Target, an RloB domain-containing protein from Aeromonas (possibly a single domain of it): MKRKKILKKTLIFVGEGVAERVFLLHLRSFFSDGSLAITVKSAGGKGPEHIIDDAIRTWQCEGYDYCAVLLDTDIAWPNKIVKEANQRGVLLIGSSPCIEGYLLKLLGHPVPVESRICKSKLDELGFGPTTDKKSFERHLSQDVISKHLKGDCQDEVIYKVNLAMKGVAFK

Starting binder, an 85-residue minibinder: QEKMTLEQYLEMEQELVKYLVRRGSNNTAFVQQAYYQVRQKNKSGIYTEADLDEVVQILREMGMKEEELEQVAAFQKAMLAKLRQ

A model of the two together, with the target as the first chain:
């Protein structure tokens, strides 16, 4: 019962949909060191404003210590909600242009500017459904992920996710 | 006055992100968003210093602090001067 007497800090990590949730859960399996209680959810949302607002509301209403959000950068984030998130200390992490484009990058492929091309390219490579954890397990091994944790990778999604899941990206 | 292709504009975004990372900034997603928003408004494929000024304005609206905004503006001017060669 010793762990129950030690208060862990808590993180709510919100992604747009199932693909982001599966990706974040896959990364949690590598990055969590037990120092932080990490909850991952999908917003079920329809764009950046809804996703960020859902994350802020969940964070405040459920009393989490930290809040992080994973968003595609190919859709405009309303400046007002971004400013609110920034002022509150919410960590916004952007996958460019979209999660499929970032997955192409992780797999060592060129990243098209257009998100629909990223999606078709990832499908052509045989990644499998991004809603299926087995797709991530097959293609994003620890070796693949660790390549992107070295020095010059501080702008990488997985680098920022790693720091967030260890509680060191906040304040 | 000075004109950039889409390719040069996107490269400036990439280099600015790298620059801010080296300075310890966590605002790289905001930069990516600001560059995206300008690109959505300007579909001509030609970008100017006015577009770079609008990037800075959007970053200000997102709540980036003035000290970092000055760094962004200075970086963009330095990169633009480099392209003129």
């Amino acid at each position: 019962m010793k762990r129950k007497k030690i208060l862990k800090k808590t993180l709510i990590f919100v992604g747009e949909g199932v693909a982001e949730r599966v990706f974040l859960l896959h990364l949690r399996s590598f990055f969590s060191d037990g120092s932080l209680a990490i909850t991952v959810k999908s917003a079920g949302g329809k764009g950046p404003e809804h996703i960020i607002d859902d994350a802020i509301r969940t964070w405040q209403c459920e009393g989490y210590d930290y809040c992080a959000v994973l968003l595609d950068t190919d859709i405009a984030w309303p400046n007002k909600i971004v400013k609110e998130a920034n002022q509150r200390g919410v960590l916004l992490i952007g996958s460019s242009p979209c999660i499929e484009g970032y997955l192409l990058k992780l797999l060592g492929h060129p990243v098209p500017v257009e998100s629909r091309i990223c999606k078709s390219k990832l499908d052509e490579l045989g990644f499998g459904p991004t809603t299926d954890k087995k797709s991530f397990e097959r293609h994003l091994s620890q070796d693949v992920i660790s390549k992107h944790l070295k020095g010059d990778c501080q702008d990488e999604v997985i680098y920022k996710v790693n720091l967030a899941m260890k509680g060191v990206a906040f304040k | 006055q000075e004109k950039m292709t889409l390719e040069q504009y996107l490269e400036m975004e990439q280099e600015l992100v790298k620059y801010l990372v080296r300075r310890g900034s966590n605002n790289t997603a905001f930069v990516q968003q600001a560059y995206y928003q300008v690109r959505q408004k300007n579909k001509s494929g030609i970008y100017t210093e006015a577009d770079l000024d609008e990037v800075v304005q959007i970053l200000r609206e997102m709540g980036m602090k003035e000290e970092e905004l000055e760094q962004v503006a200075a970086f963009q001017k330095a990169m633009l001067a480099k392209l003129r060669q």

The site centers on the target's T73–W77 loop and the helix bearing N79, V82 and N86. It extends across strand residues L92 and I93 to a flank around Q154, D155 and K160. The binder's helix 2 runs along the loop, helix 3 meets the target helix, and helix 1 reaches the flank.

All structures and binding effects here are computed, not measured. Each round makes one or more replacements in the template, the best design so far.

## Round 1

What does E61Q do in the binder's helix 3?

Result: Predicted binding is essentially unchanged, and the template stays. Glutamine keeps glutamate's hydrogen bond to target N79 and adds some packing there, suggesting that this contact needs no negative charge.

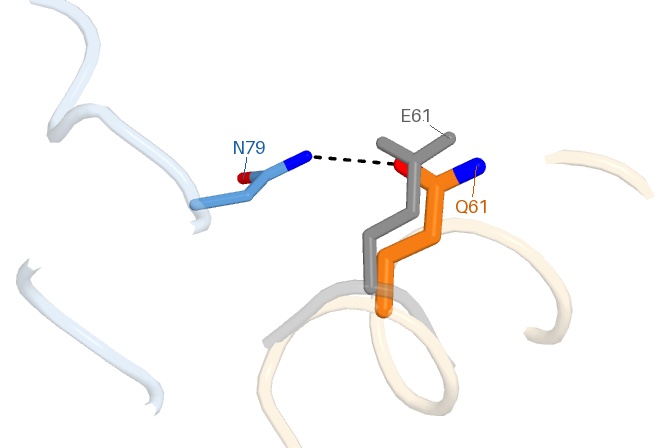
E61Q beside target N79, with the old side chain gray, the new one orange and the target blue. Only one of the repeated predictions is pictured each time, with dashes for its possible hydrogen bonds; the text follows the consensus of the predictions, so the two can differ.

## Round 2

How does N26V fare in the loop before the binder's helix 2?

Result: It leaves predicted binding about the same and is not kept. Asparagine only grazes target A169, and valine finds no lasting partner, so little seems to be at stake.

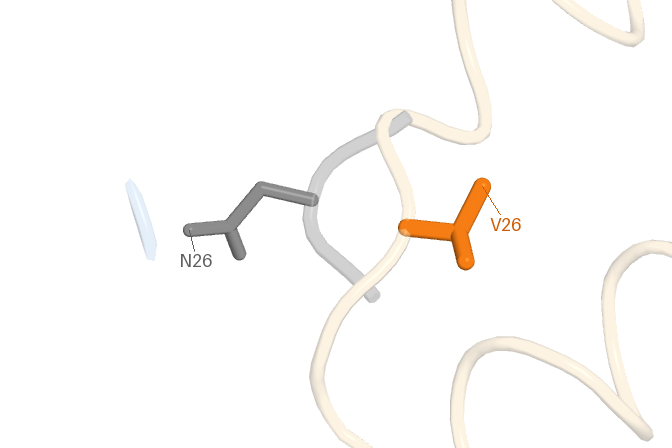
N26V, with the old binder laid onto the new pose and no target residue near enough to draw.

## Round 3

What happens with Q33Y in the binder's helix 2?

Result: It is predicted to weaken binding greatly and is dropped. Q33 hydrogen-bonds to the backbone of target T73, I75 and W77 while resting against A76 and W77. The variant cannot be placed reliably. A glutamine amide both donates and accepts hydrogen bonds, in an arrangement that bulky tyrosine probably cannot reproduce.

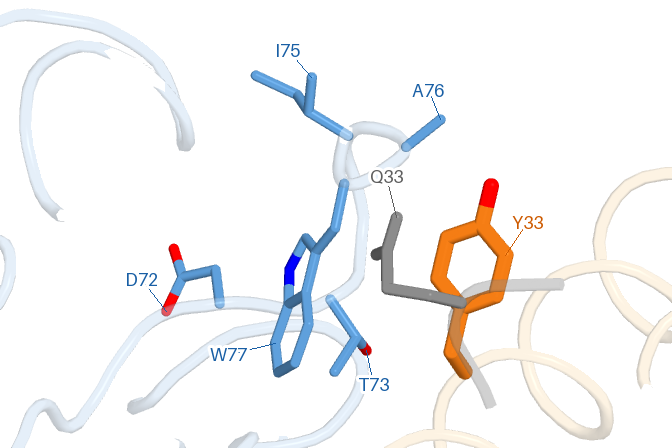
Q33Y with target D72, T73, I75, A76 and W77.

## Round 4

What follows from Q37S+R39M, both in the binder's helix 2?

Result: Predicted binding weakens sharply, so the template stands. Q37 hydrogen-bonds to target N79 and the W77 backbone, whereas R39 merely brushes target V113. The variant's pose is uncertain. Serine may be too short to span glutamine's partners, but the two replacements cannot be judged separately.

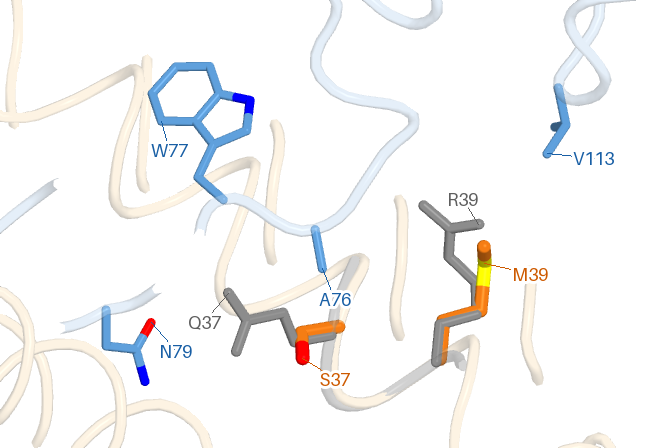
Q37S+R39M laid onto the earlier design's pose, with target A76, W77, N79 and V113.

## Round 5

How does the binder respond to M62Y in helix 3?

Result: The replacement is predicted to strengthen binding and enters the template. Tyrosine lies against target N79 and V82 as methionine does, and its backbone gains a hydrogen bond to target N86. A ring may cover this helix surface better than a flexible chain. Elsewhere, binder N26 takes over from T28 in bonding to target K160, and binder Q32 bonds to target E156.

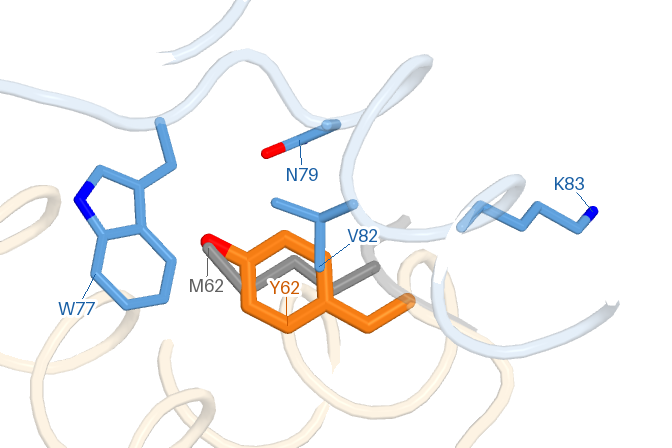
M62Y with target W77, N79, V82 and K83.

## Round 6

What does Y62F do at the same binder position?

Result: Predicted binding strengthens, and F62 is carried forward. The packing against target N79 and V82 and the backbone bond to N86 persist, while binder Q32 loses its bond to target E156. These contacts do not explain the gain, though phenylalanine may avoid the cost of partly burying an unpaired hydroxyl.

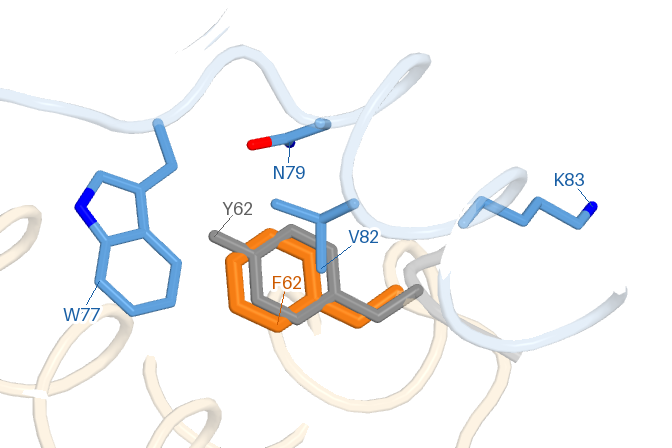
Y62F with target W77, N79, V82 and K83.

## Round 7

What about M64Y, in the loop after the binder's helix 3?

Result: It is predicted to weaken binding markedly and is discarded. Either side chain only skims target N86. However, binder N26 and N27 gain contacts around target A169, V90 and L91, while binder V17 and V21 lose their packing in the target's E156 and Y159 region. The ring may shift the binder at helix 1's expense.

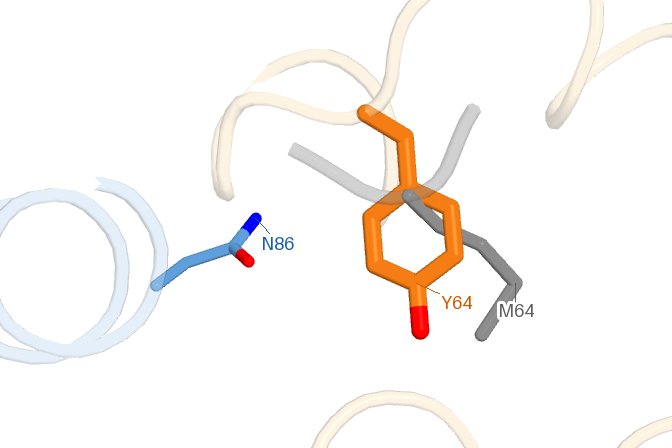
M64Y beside target N86.

## Round 8

How does V21A+E49L, in the binder's helices 1 and 3, turn out?

Result: The pair is predicted to strengthen binding, and both join the template. Valine sits against target E156 and Y159, whereas alanine settles against Q154 and D155. Binder K18 gains packing with target D155, and binder F30 with target L92. Binder T28 replaces S25 and N26 as the partner of target K160, and binder V17 leaves target E156.

The smaller side chain may let helix 1 seat better. Position 49 has no stable target contact in either form, but neither replacement is tested alone.

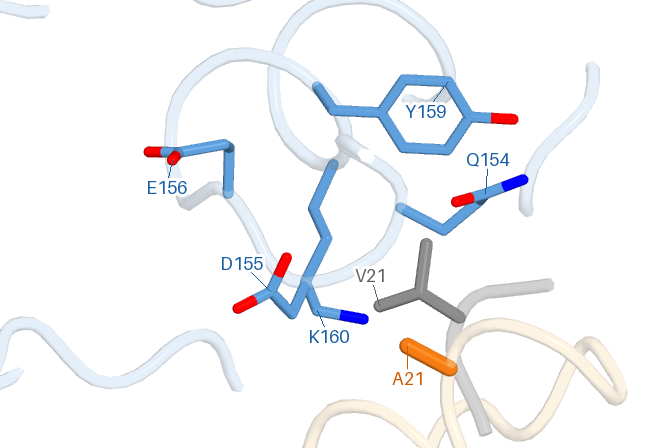
V21A with target Q154, D155, E156, Y159 and K160.

## Round 9

What is the effect of L10S in the binder's helix 1?

Result: Predicted binding holds level, and the template keeps leucine. A glancing contact with target V113 disappears, as does binder Q32's packing against target T73. Neither appears to contribute much.

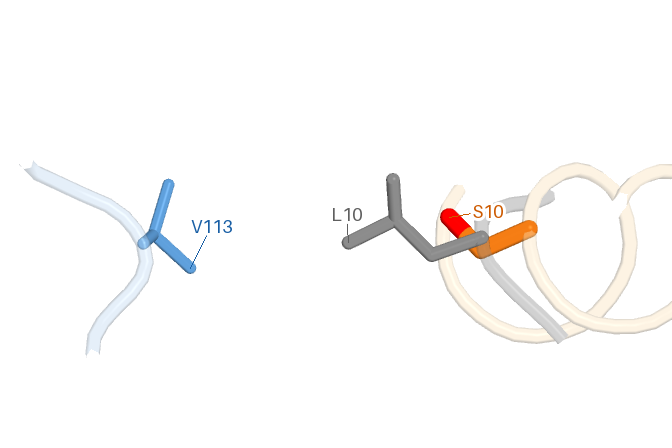
L10S near target V113.

## Round 10

What does Y36R do in the binder's helix 2?

Result: Binding is predicted to weaken greatly, so Y36 stays. Tyrosine hydrogen-bonds to the target's D74 backbone and lies across D74, I75 and A76. Arginine bonds to the T73 and D74 backbone but packs only against D74, and binder A29 and Q32 also lose packing. Extra hydrogen bonding apparently cannot replace the ring's broad contact.

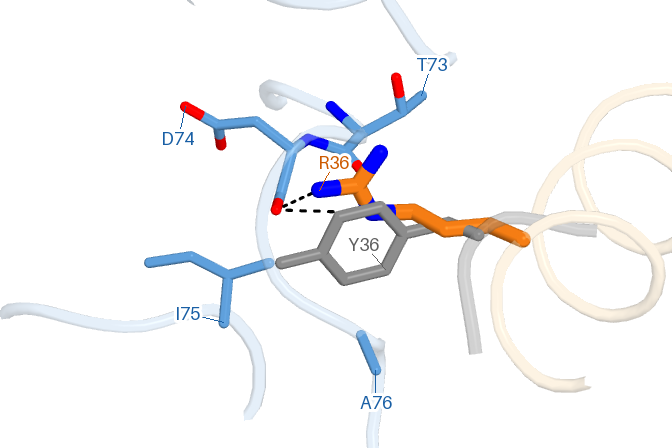
Y36R with target T73, D74, I75 and A76.

## Round 11

How does F62Q fare in the binder's helix 3?

Result: A large weakening of binding is predicted, and the template is unchanged. Glutamine still touches target N79 and V82 and adds a hydrogen bond to N79, but the backbone bond to N86 goes. Binder A29 also parts from target L92. This surface seems to prefer a nonpolar ring to a flexible amide.

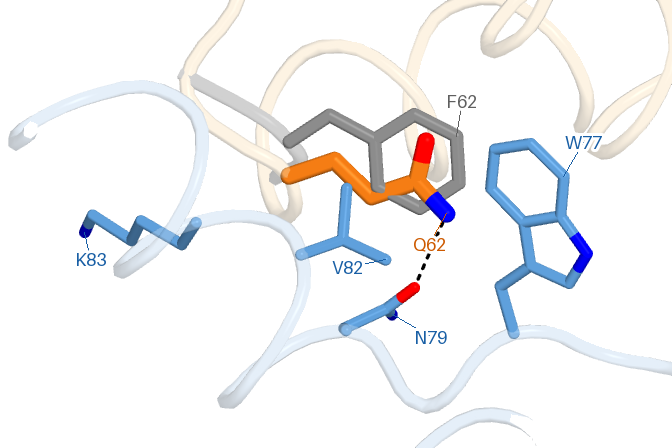
F62Q with target W77, N79, V82 and K83.

## Round 12

What comes of N27Q, just before the binder's helix 2?

Result: Predicted binding is about the same, so the replacement is not adopted. The longer side chain turns a faint contact with target N86 into a hydrogen bond. That bond may do little more than replace bonds to water.

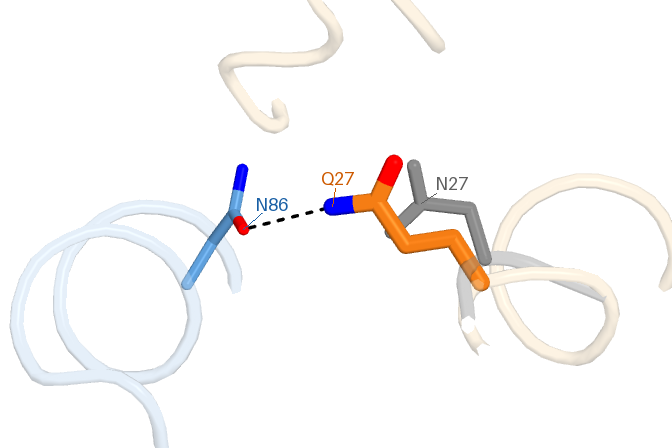
N27Q beside target N86.

## Round 13

What happens with Q37F+F62M, in the binder's helices 2 and 3?

Result: Together they are predicted to weaken binding severely, and neither is kept. No dependable pose emerges. Phenylalanine cannot make Q37's hydrogen bonds to target W77 and N79, and methionine removes the ring lying against target N79 and V82. Both may contribute, in unknown shares.

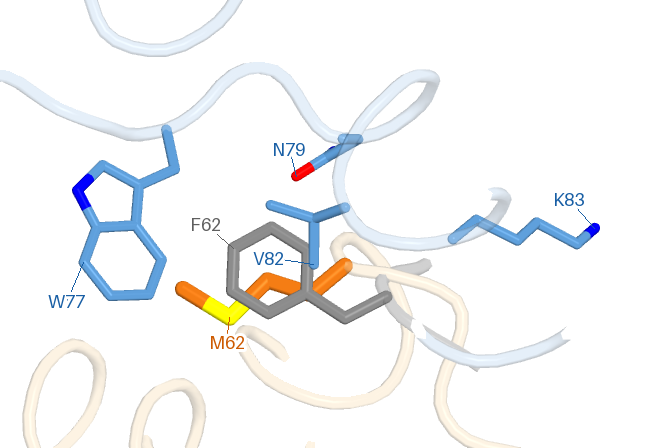
F62M with target W77, N79, V82 and K83.

## Round 14

How does the binder respond to F30W in helix 2?

Result: This is predicted to weaken binding, and F30 remains. Phenylalanine contacts target V82, N86 and L92, while tryptophan keeps only V82 and N86. Binder A29 also loses target L92, and binder F62 loses its backbone bond to target N86. The larger ring probably fits poorly and displaces its neighbors.

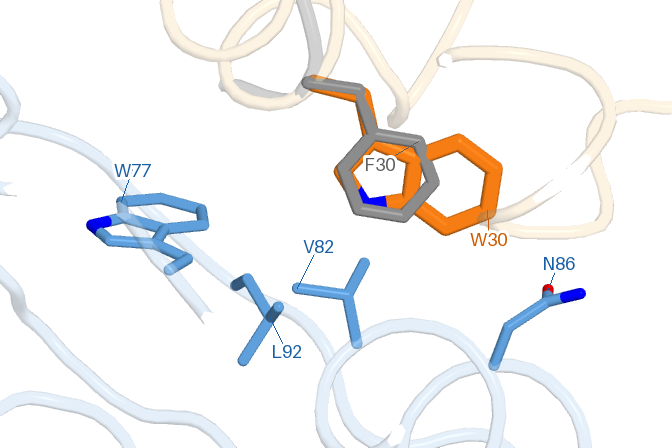
F30W with target W77, V82, N86 and L92.

## Round 15

What does A21N do in the binder's helix 1?

Result: Predicted binding weakens, so alanine stays. Asparagine trades target Q154 and D155 for packing against Y159 and a hydrogen bond to K160. Binder K18 leaves target D155, and binder T28 switches from target K160 to E156. The arrangement partly resembles the one just before Round 8, supporting the idea that a small residue seats this helix better.

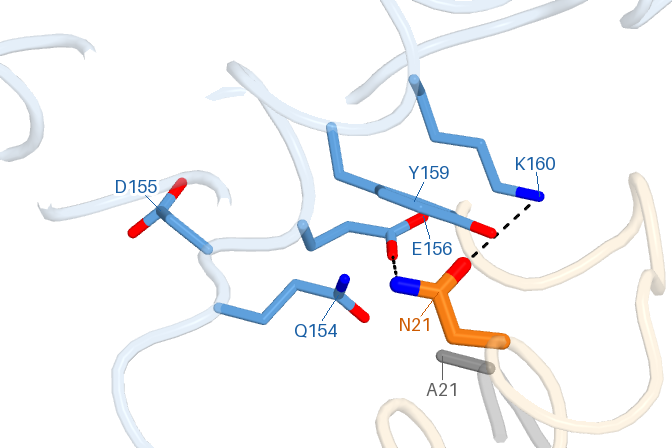
A21N with target Q154, D155, E156, Y159 and K160.

## Round 16

What about Q8E+F62W, in the binder's helices 1 and 3?

Result: The pair is predicted to weaken binding and is set aside. Position 8 makes no lasting target contact either way. Tryptophan retains phenylalanine's contacts and adds a hydrogen bond to target N79, while binder Q37 loses its own bond to that residue. Competition for N79 is plausible, although an effect of Q8E cannot be excluded.

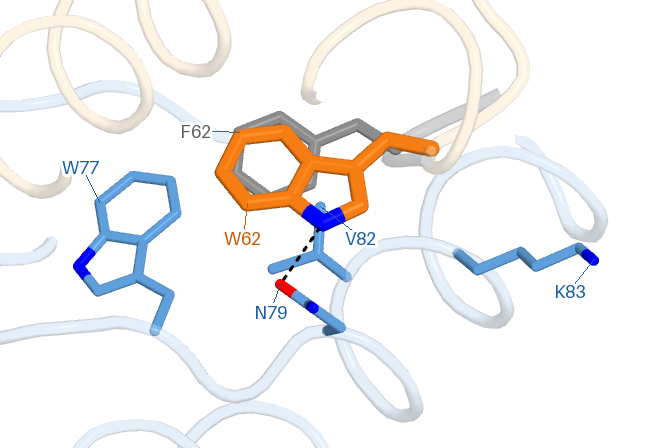
F62W with target W77, N79, V82 and K83.

## Round 17

What is the effect of Y36Q in the binder's helix 2?

Result: It is predicted to weaken binding greatly and is not kept. Glutamine hardly reaches target T73 and D74, giving up tyrosine's bond to the D74 backbone and its packing along D74–A76. New contact between binder Q37 and target A76 does not compensate. As with arginine, losing the ring seems costly.

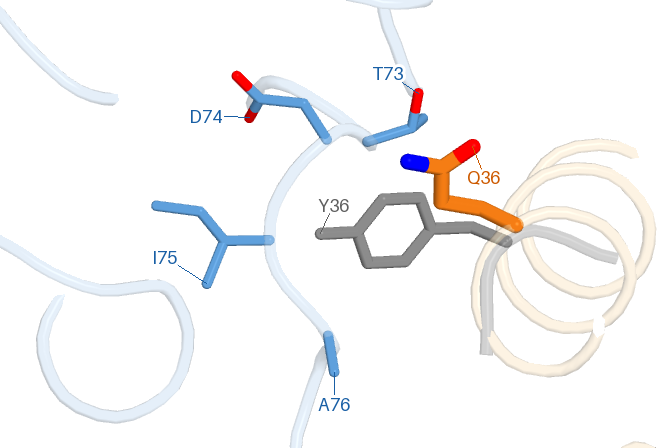
Y36Q with target T73, D74, I75 and A76.

## The final design

The best design is the template from Round 8. It carries V21A+E49L+M62F relative to the start and is predicted to bind far more strongly, with a confidently modelled interface.

Final sequence: QEKMTLEQYLEMEQELVKYLARRGSNNTAFVQQAYYQVRQKNKSGIYTLADLDEVVQILREFGMKEEELEQVAAFQKAMLAKLRQ

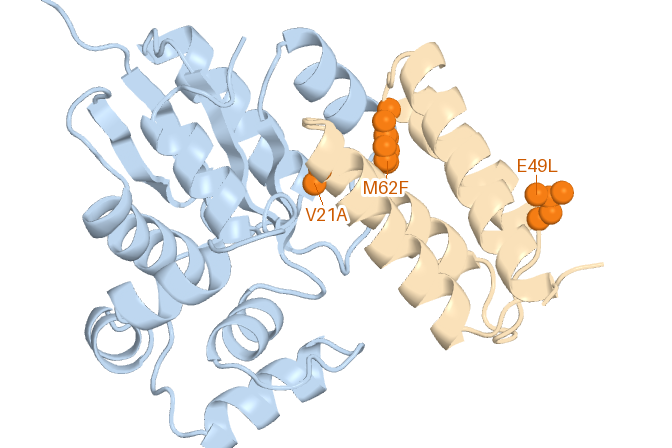
The final complex, with the target pale blue, the binder pale orange and side chains that differ from the start as orange spheres.

## What does this target want from a binder?

The predictions favor a helix 2 that pairs with the backbone of the target's T73–W77 loop. Binder Q33 supplies an amide for those hydrogen bonds, and Y36 adds both a bond and a broad aromatic face. Binder Q37 links the loop to target N79 and appears worth keeping, though it is only ever replaced alongside another residue.

Around target V82, the predictions favor phenylalanine at binder positions 30 and 62. Against target Q154 and D155 they favor a small alanine at binder position 21, whose gain comes together with E49L. Binder positions 10, 26, 27 and 61 tolerate the replacements tried without benefiting.

The predictions argue against a bulky ring at binder position 33, tyrosine at 64, tryptophan at 30 and probably at 62, and polar substitutes for the rings at 36 and 62. Where a new hydrogen bond comes at the cost of existing contacts, as with R36, Q62 and N21, predicted binding is weaker.